# Fitting a minibinder to a helical face of a BON domain

How does a small protein hold on to a surface that is part oil and part water? That was the problem posed by this site on a BON domain-containing protein from Blastopirellula. Its helices offered alanine, leucine and valine, which favor close nonpolar packing. Among and around them lay tyrosine, histidine and glutamine, whose polar groups need either a hydrogen-bond partner or access to solvent.

The target sequence was: MSAADRCLELANRVRHALELLGYPDLNHISCEASSTDEITLRGSTNSLYLRQAAHAVAQHVPGVQKVRNRIVVLDSAQPAV

The starting minibinder, 86 residues long, was: SKKKMKVVKKMKRIAKKAAKKDIKSKKAKKKALKEINKIAKEAADDVKKGRNPMALVIMLVRLIKLLPPLMSEKAMGRFPYDISNN

The predicted pose of the binder on its target:
């Protein structure tokens, strides 16, 4: 199995794991394997909670050793402080 | 498998600590602690059977969905994914 195939499989496992969370905001988060054991998350959300949830879930997917979190938290639905 | 069981135990402990700190209602806290025990037992069983490679992800998802209002950025950063995978 090629390294490219392993990267695709890893990214697909992470995608599946994010879908388990079931939050619609995460549907637009891209996950890309930057190596056979590293995932980069990109996109935006209006929830710091969801950014952190996506990171935590990706980190625990089998085969993931490192997560680079490039999700940007937007200010438009900030919880009351 | 031994590493995965350590993660299950760590996730359980951190979730219970967060529930004790962040849930103010005694009724809601007891219910959450009971559910955390159930989630951890089911995850441990899945880990021991070895047939579900997503067992830890499922445990984490269930914990996140159980406690979403109470999981701050700091609490989520303490889940064992930072400690156990690196």
């Amino acid at each position: 199995m090629s390294a490219a195939d392993r990267c695709l499989e890893l990214a697909n496992r992470v995608r599946h794991a994010l879908e388990l969370l079931g939050y619609p905001d995460l549907n637009h988060i891209s996950c890309e394997a930057s190596s056979t054991d590293e995932i980069t998350l990109r996109g935006s959300t209006n929830s710091l909670y969801l950014r952190q949830a996506a990171h935590a879930v990706a980190q625990h997917v089998p085969g993931v050793q490192k997560v680079r979190n490039r999700i940007v938290v937007l200010d438009s639905a900030q919880p009351a402080v | 498998s031994k590493k995965k069981m350590k993660v299950v135990k760590k996730m359980k402990r951190i979730a219970k600590k967060a529930a004790k700190k962040d849930i103010k209602s005694k009724k809601a806290k007891k219910k959450a602690l009971k559910e955390i025990n159930k989630i951890a037992k089911e995850a441990a069983d899945d880990v021991k059977k070895g047939r579900n490679p997503m067992a830890l992800v499922i445990m984490l998802v269930r914990l996140i969905k159980l406690l979403p209002p109470l999981m701050s950025e700091k609490a989520m950063g303490r889940f064992p994914y930072d400690i156990s995978n690196n």

Every structure and every effect on binding described here was computed, and none was measured. Each mutant was built on the best design so far, called the reference, and compared with it.

## Helix 3 and the target's helical face

The first mutant, V57Y in the binder's helix 3, was predicted to bind far worse than the starting design. The valine had nestled against target A17, H60 and V61, whereas the tyrosine version could not be placed on the target with confidence. The ring was probably too large for that space.

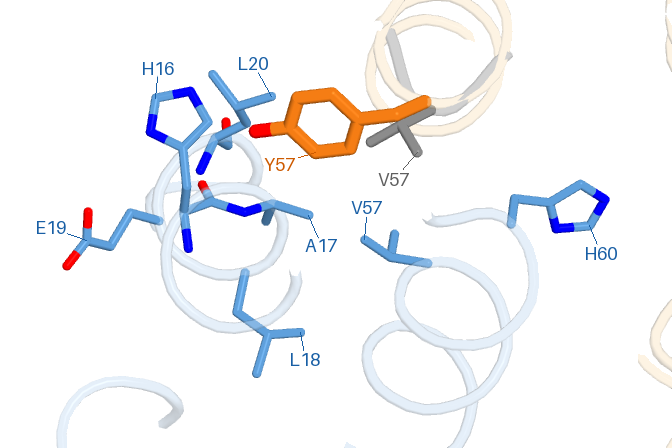
V57Y laid onto the earlier design's pose near target A17, L20, V57 and H60, with the old side chain gray, the new one orange and target residues blue. Dashes in these pictures mark polar contacts in a single prediction; the text goes by what most predictions agree on, which may be fewer bonds.

P68R+Y81W ranked better and became the reference. In helix 3, the proline had rested on target Y49; the arginine reached target Y23, Y49 and L50 and made a backbone hydrogen bond to Y49. In helix 4, the tryptophan lay against target Q52, where the tyrosine had covered A56, Q59 and H60. Arginine's longer reach may have helped, but the two swaps were not separated.

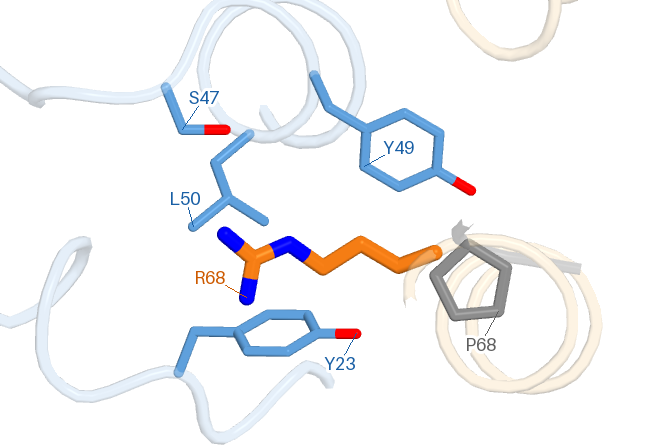
P68R beside target Y23, Y49 and L50.

I64S, in helix 3, was predicted to destabilize the complex greatly and was set aside. The isoleucine had packed against target L21, Y49 and A53, with a backbone hydrogen bond to Y49. Serine kept none of this, bonding to target Y23 instead, and binder R68 also lost its bond to Y49. In this reference, a small hydroxyl apparently could not make up for the missing nonpolar bulk.

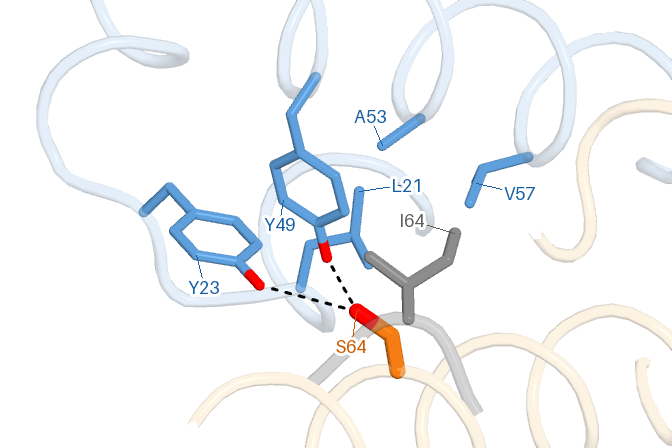
I64S among target L21, Y23, Y49 and A53.

Predicted binding was weaker for L60M, one turn back along the helix. Leucine had touched target A56, V57 and H60, and methionine kept only A56 and V57. A compact, branched side chain may have filled this spot better than a flexible one, so leucine stayed.

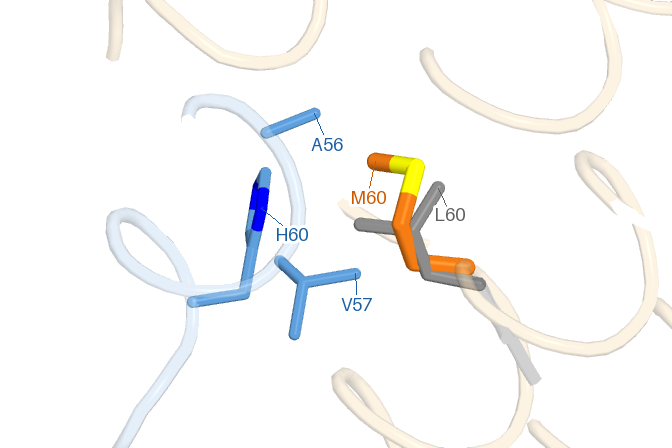
L60M facing target A56, V57 and H60.

V61W+S84Q ranked far worse, and the mutant had no reliable docked structure. Binder V61 had sat on target L20 and L21, while S84 in helix 4 had only grazed target H55 and A56. Crowding by tryptophan in the middle of the interface was a plausible cause, though the glutamine could not be excluded.

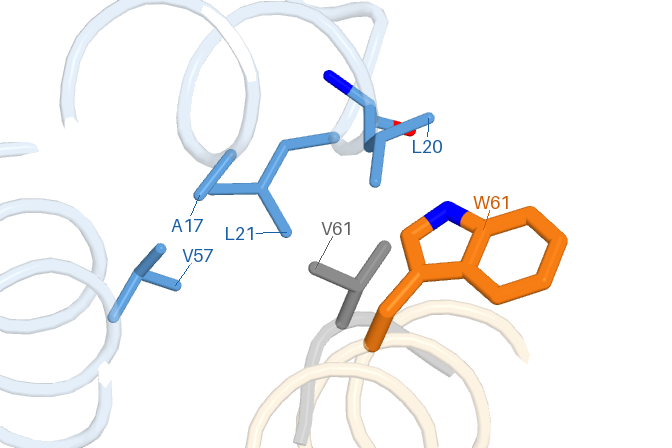
V61W near target A17, L20, L21 and V57.

## Helix 4 and the rim of the interface

P80Y was predicted to be beneficial and was carried forward. The tyrosine preserved the proline's packing on target Y49, Q52 and A53 and added a hydrogen bond to target Y23, suggesting that both its ring and its hydroxyl suited the spot. The neighbors shifted too. Binder E73 met target Y49 and binder S84 bonded to target Q59, while binder I64 let go of target Y49 and A53.

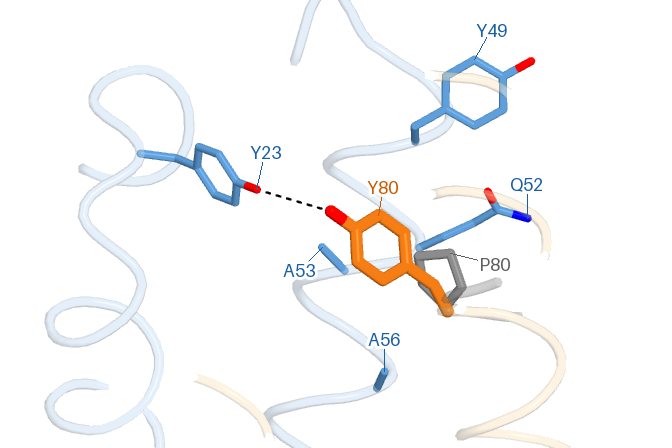
P80Y with target Y23, Y49, Q52, A53 and A56.

Against this new reference, M54A+E73P was predicted to be neutral and was not kept. In the loop before helix 3, alanine gave up the methionine's packing on target A17 and only brushed P62. In helix 4, proline retained the glutamate's contact with target Y49 and added target P79 and V81. Those extra contacts brought no net gain.

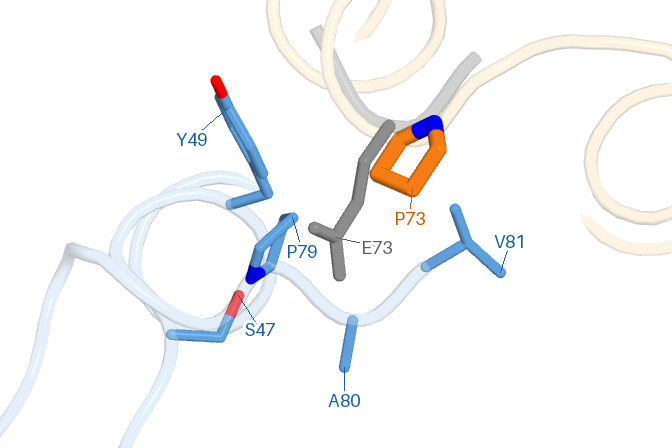
E73P near target Y49, P79 and V81.

K3E also ranked about the same, leaving the reference in place. Neither lysine nor glutamate held a lasting contact with the target from this position in helix 1, which probably explained why reversing the charge mattered so little.

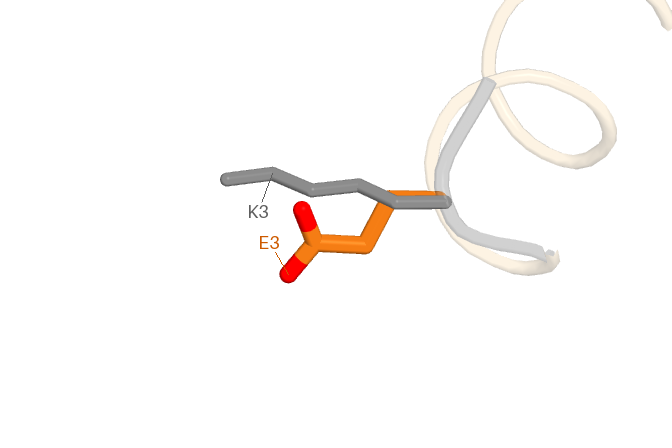
K3E, with no target residue close enough to be drawn.

With L56V, predicted binding was essentially unchanged, and leucine was retained. At the start of helix 3, valine packed against target H60, which leucine had only skimmed. Meanwhile binder V57 traded target A17 for target V57, so the contacts seemed to be rearranged more than improved.

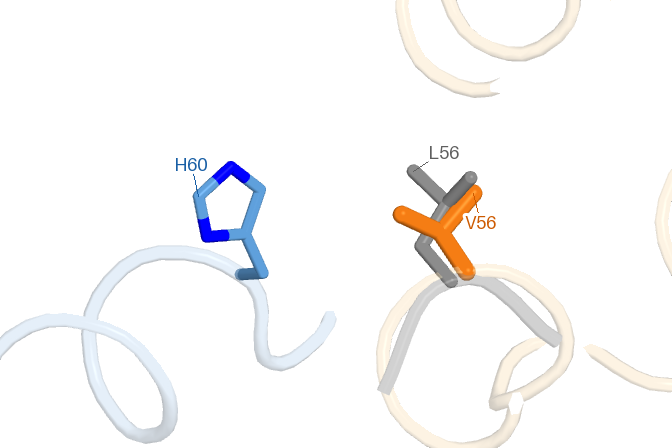
L56V next to target H60.

M54L+G77A was predicted to bind far worse. The leucine kept target P62 but lost A17. In helix 4, alanine pressed on target Y49, where glycine had scarcely met Y49 and Q52. Since the earlier mutant carrying M54A had lost A17 without harm, suspicion fell on the added methyl group at 77, though neither swap was tested alone.

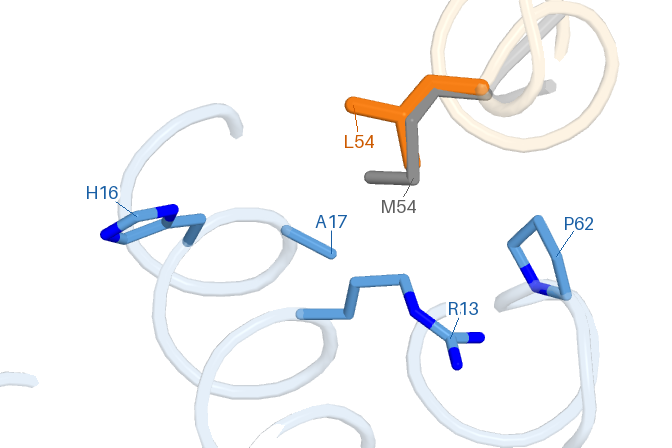
M54L near target R13, H16, A17 and P62.

L60H+S84N was predicted to be strongly deleterious. Histidine still lay on target A56 and V57, as leucine had. Asparagine lost the serine's backbone bond to target Q59, yet still hydrogen-bonded to that residue, bonded to the backbone of target Q52 and A56, and packed on H55 and A56. The contacts alone did not explain the drop. One possibility was the cost of burying a polar imidazole against nonpolar side chains.

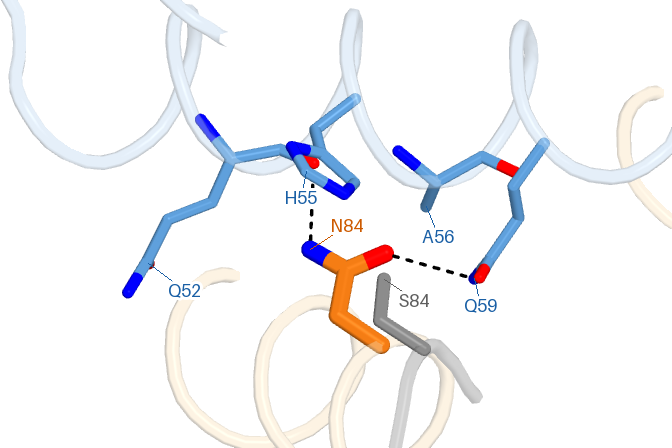
S84N alongside target Q52, H55, A56 and Q59.

## The loop before helix 3

P53W ranked worse and was dropped. The proline had been at the very edge of target P62, while tryptophan packed on both P62 and R13. The larger footprint did not account for the result; perhaps the loop missed proline's rigidity.

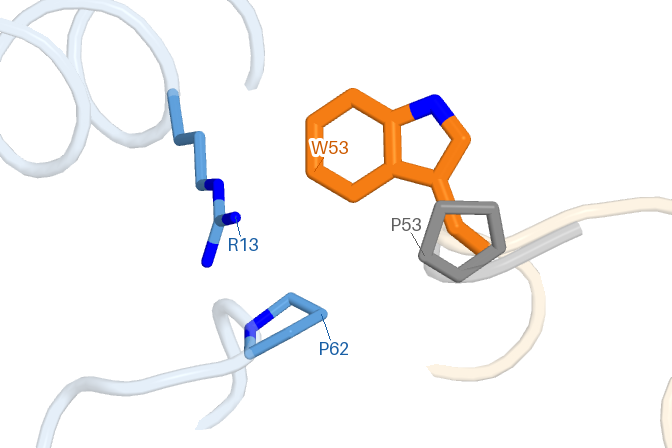
P53W beside target R13 and P62.

M54E was predicted to bind about as well as the reference. Glutamate kept the contact with target P62 and lost the one with A17. Tolerance of a charge suggested that this position remained partly exposed to water.

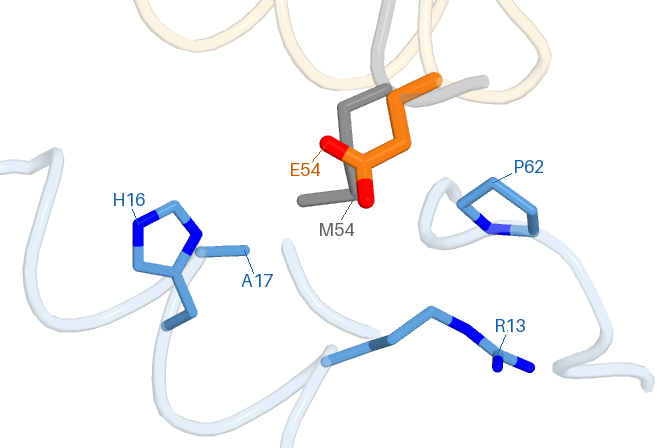
M54E near target R13, H16, A17 and P62.

M54A on its own likewise made little difference to predicted binding. Alanine left target A17 and only just reached P62, while binder V57, L60 and I64 picked up contacts with target V57, H60 and Y23, respectively. The methionine side chain looked dispensable, but it stayed because no replacement had improved on it.

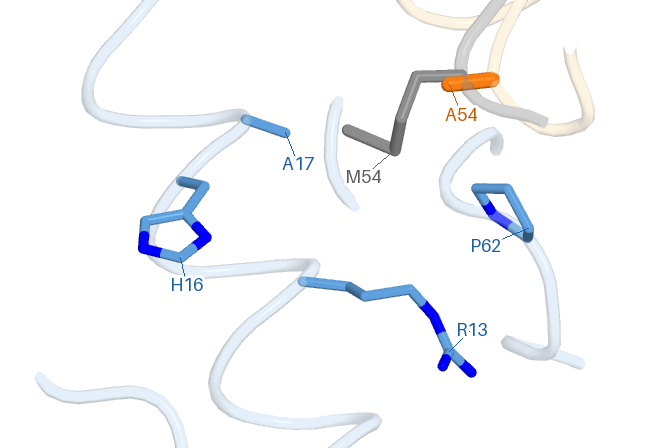
M54A with target R13, H16, A17 and P62.

## Around the target's Y23 and Y49

L56N+G77Y was predicted to destabilize the complex. Asparagine lost the leucine's faint touch on target H60, and binder M11 came away from that histidine as well. Tyrosine spread across target L48, Y49 and Q52, far more surface than glycine had reached. Both mutants with a side chain at 77 had now ranked worse, hinting that the position needed to stay small, although each carried a second swap.

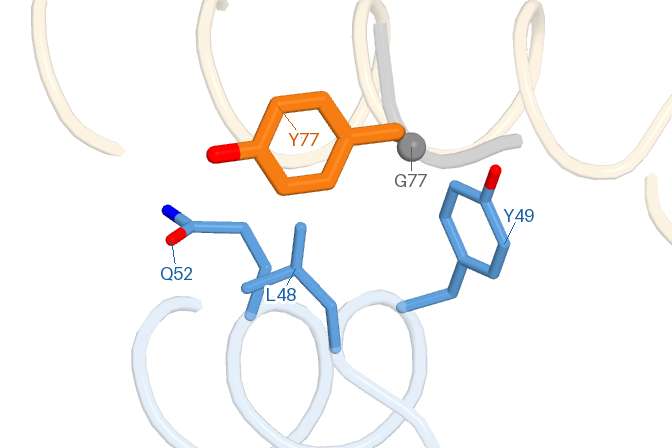
G77Y against target L48, Y49 and Q52.

R68N+E73A ranked level with the reference and was not adopted. Asparagine hydrogen-bonded to target Y23, on which arginine had packed, and alanine took over the glutamate's contact with target Y49. Neither charge appeared essential, at least when both were removed together.

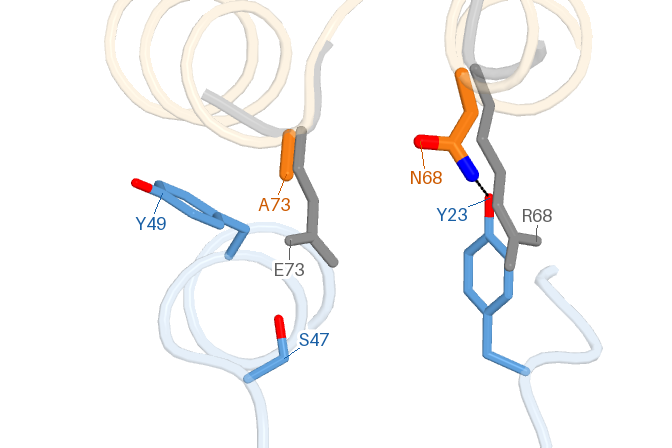
R68N+E73A near target Y23, S47 and Y49.

I64S+E73P was predicted to bind better and became the reference. The isoleucine had by now packed only on target L21, and serine just grazed L21 and Y23. Proline held target Y49, as glutamate had. Binder R68 gained hydrogen bonds to target Y23 and the backbone of L21, while binder Y80 moved its packing from target Y49 to Y23.

Why had I64S been so costly before? At that stage the isoleucine had also held target Y49 and A53, contacts it relinquished when Y80 arrived. There was plausibly less to lose now, and the smaller side chain may have let R68 and Y80 close around target Y23. The proline could also have contributed, so the gain belonged to the pair.

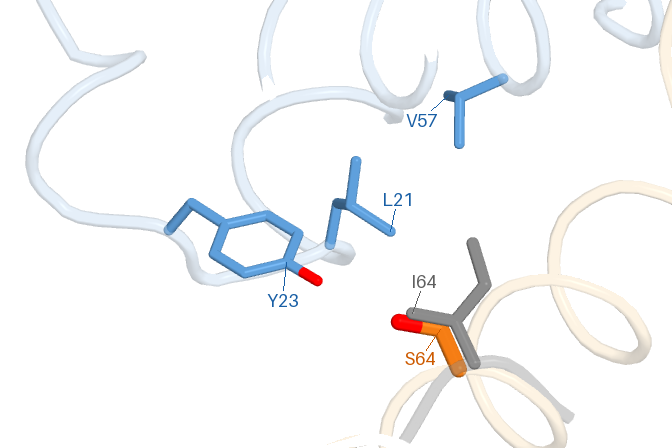
I64S near target L21, Y23 and V57.

## The whole interface

That mutant was the best design overall. It carried I64S+P68R+E73P+Y80 in place of P80, together with Y81W, had a confidently predicted interface, and ranked far better than the start.

Its sequence was: SKKKMKVVKKMKRIAKKAAKKDIKSKKAKKKALKEINKIAKEAADDVKKGRNPMALVIMLVRLSKLLRPLMSPKAMGRFYWDISNN

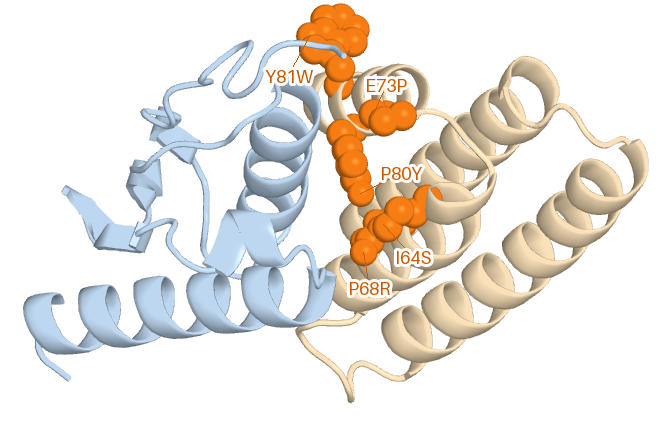
The final complex, with the target pale blue, the binder pale orange and side chains that differ from the start shown as orange spheres.

What did this target want from a binder? At the center, the predictions favored compact, branched nonpolar side chains on helix 3: V57 against target A17, H60 and V61, L60 against target A56 and V57, and V61 against target L20 and L21. Binder M11 and I83 added packing on target H60 and A56, respectively.

Around that core, they favored side chains able to both pack and hydrogen-bond. Binder Y80 and R68 converged on target Y23, although asparagine could serve at 68 alongside E73A. Binder K65 and R68 bonded to the backbone of target L20 and L21, S84 bonded to target Q59, and P73 rested on target Y49. Serine at 64 was favored only with Y80 and P73 present, while positions 3 and 54 tolerated charge changes.

The predictions argued against tyrosine at 57, methionine at 60 and tryptophan at 53. On the less certain evidence of paired swaps, they also disfavored tryptophan at 61, histidine at 60 and any enlargement of G77. Overall, they favored a snug nonpolar core with well-placed hydrogen bonds at its rim over simply touching more of the target.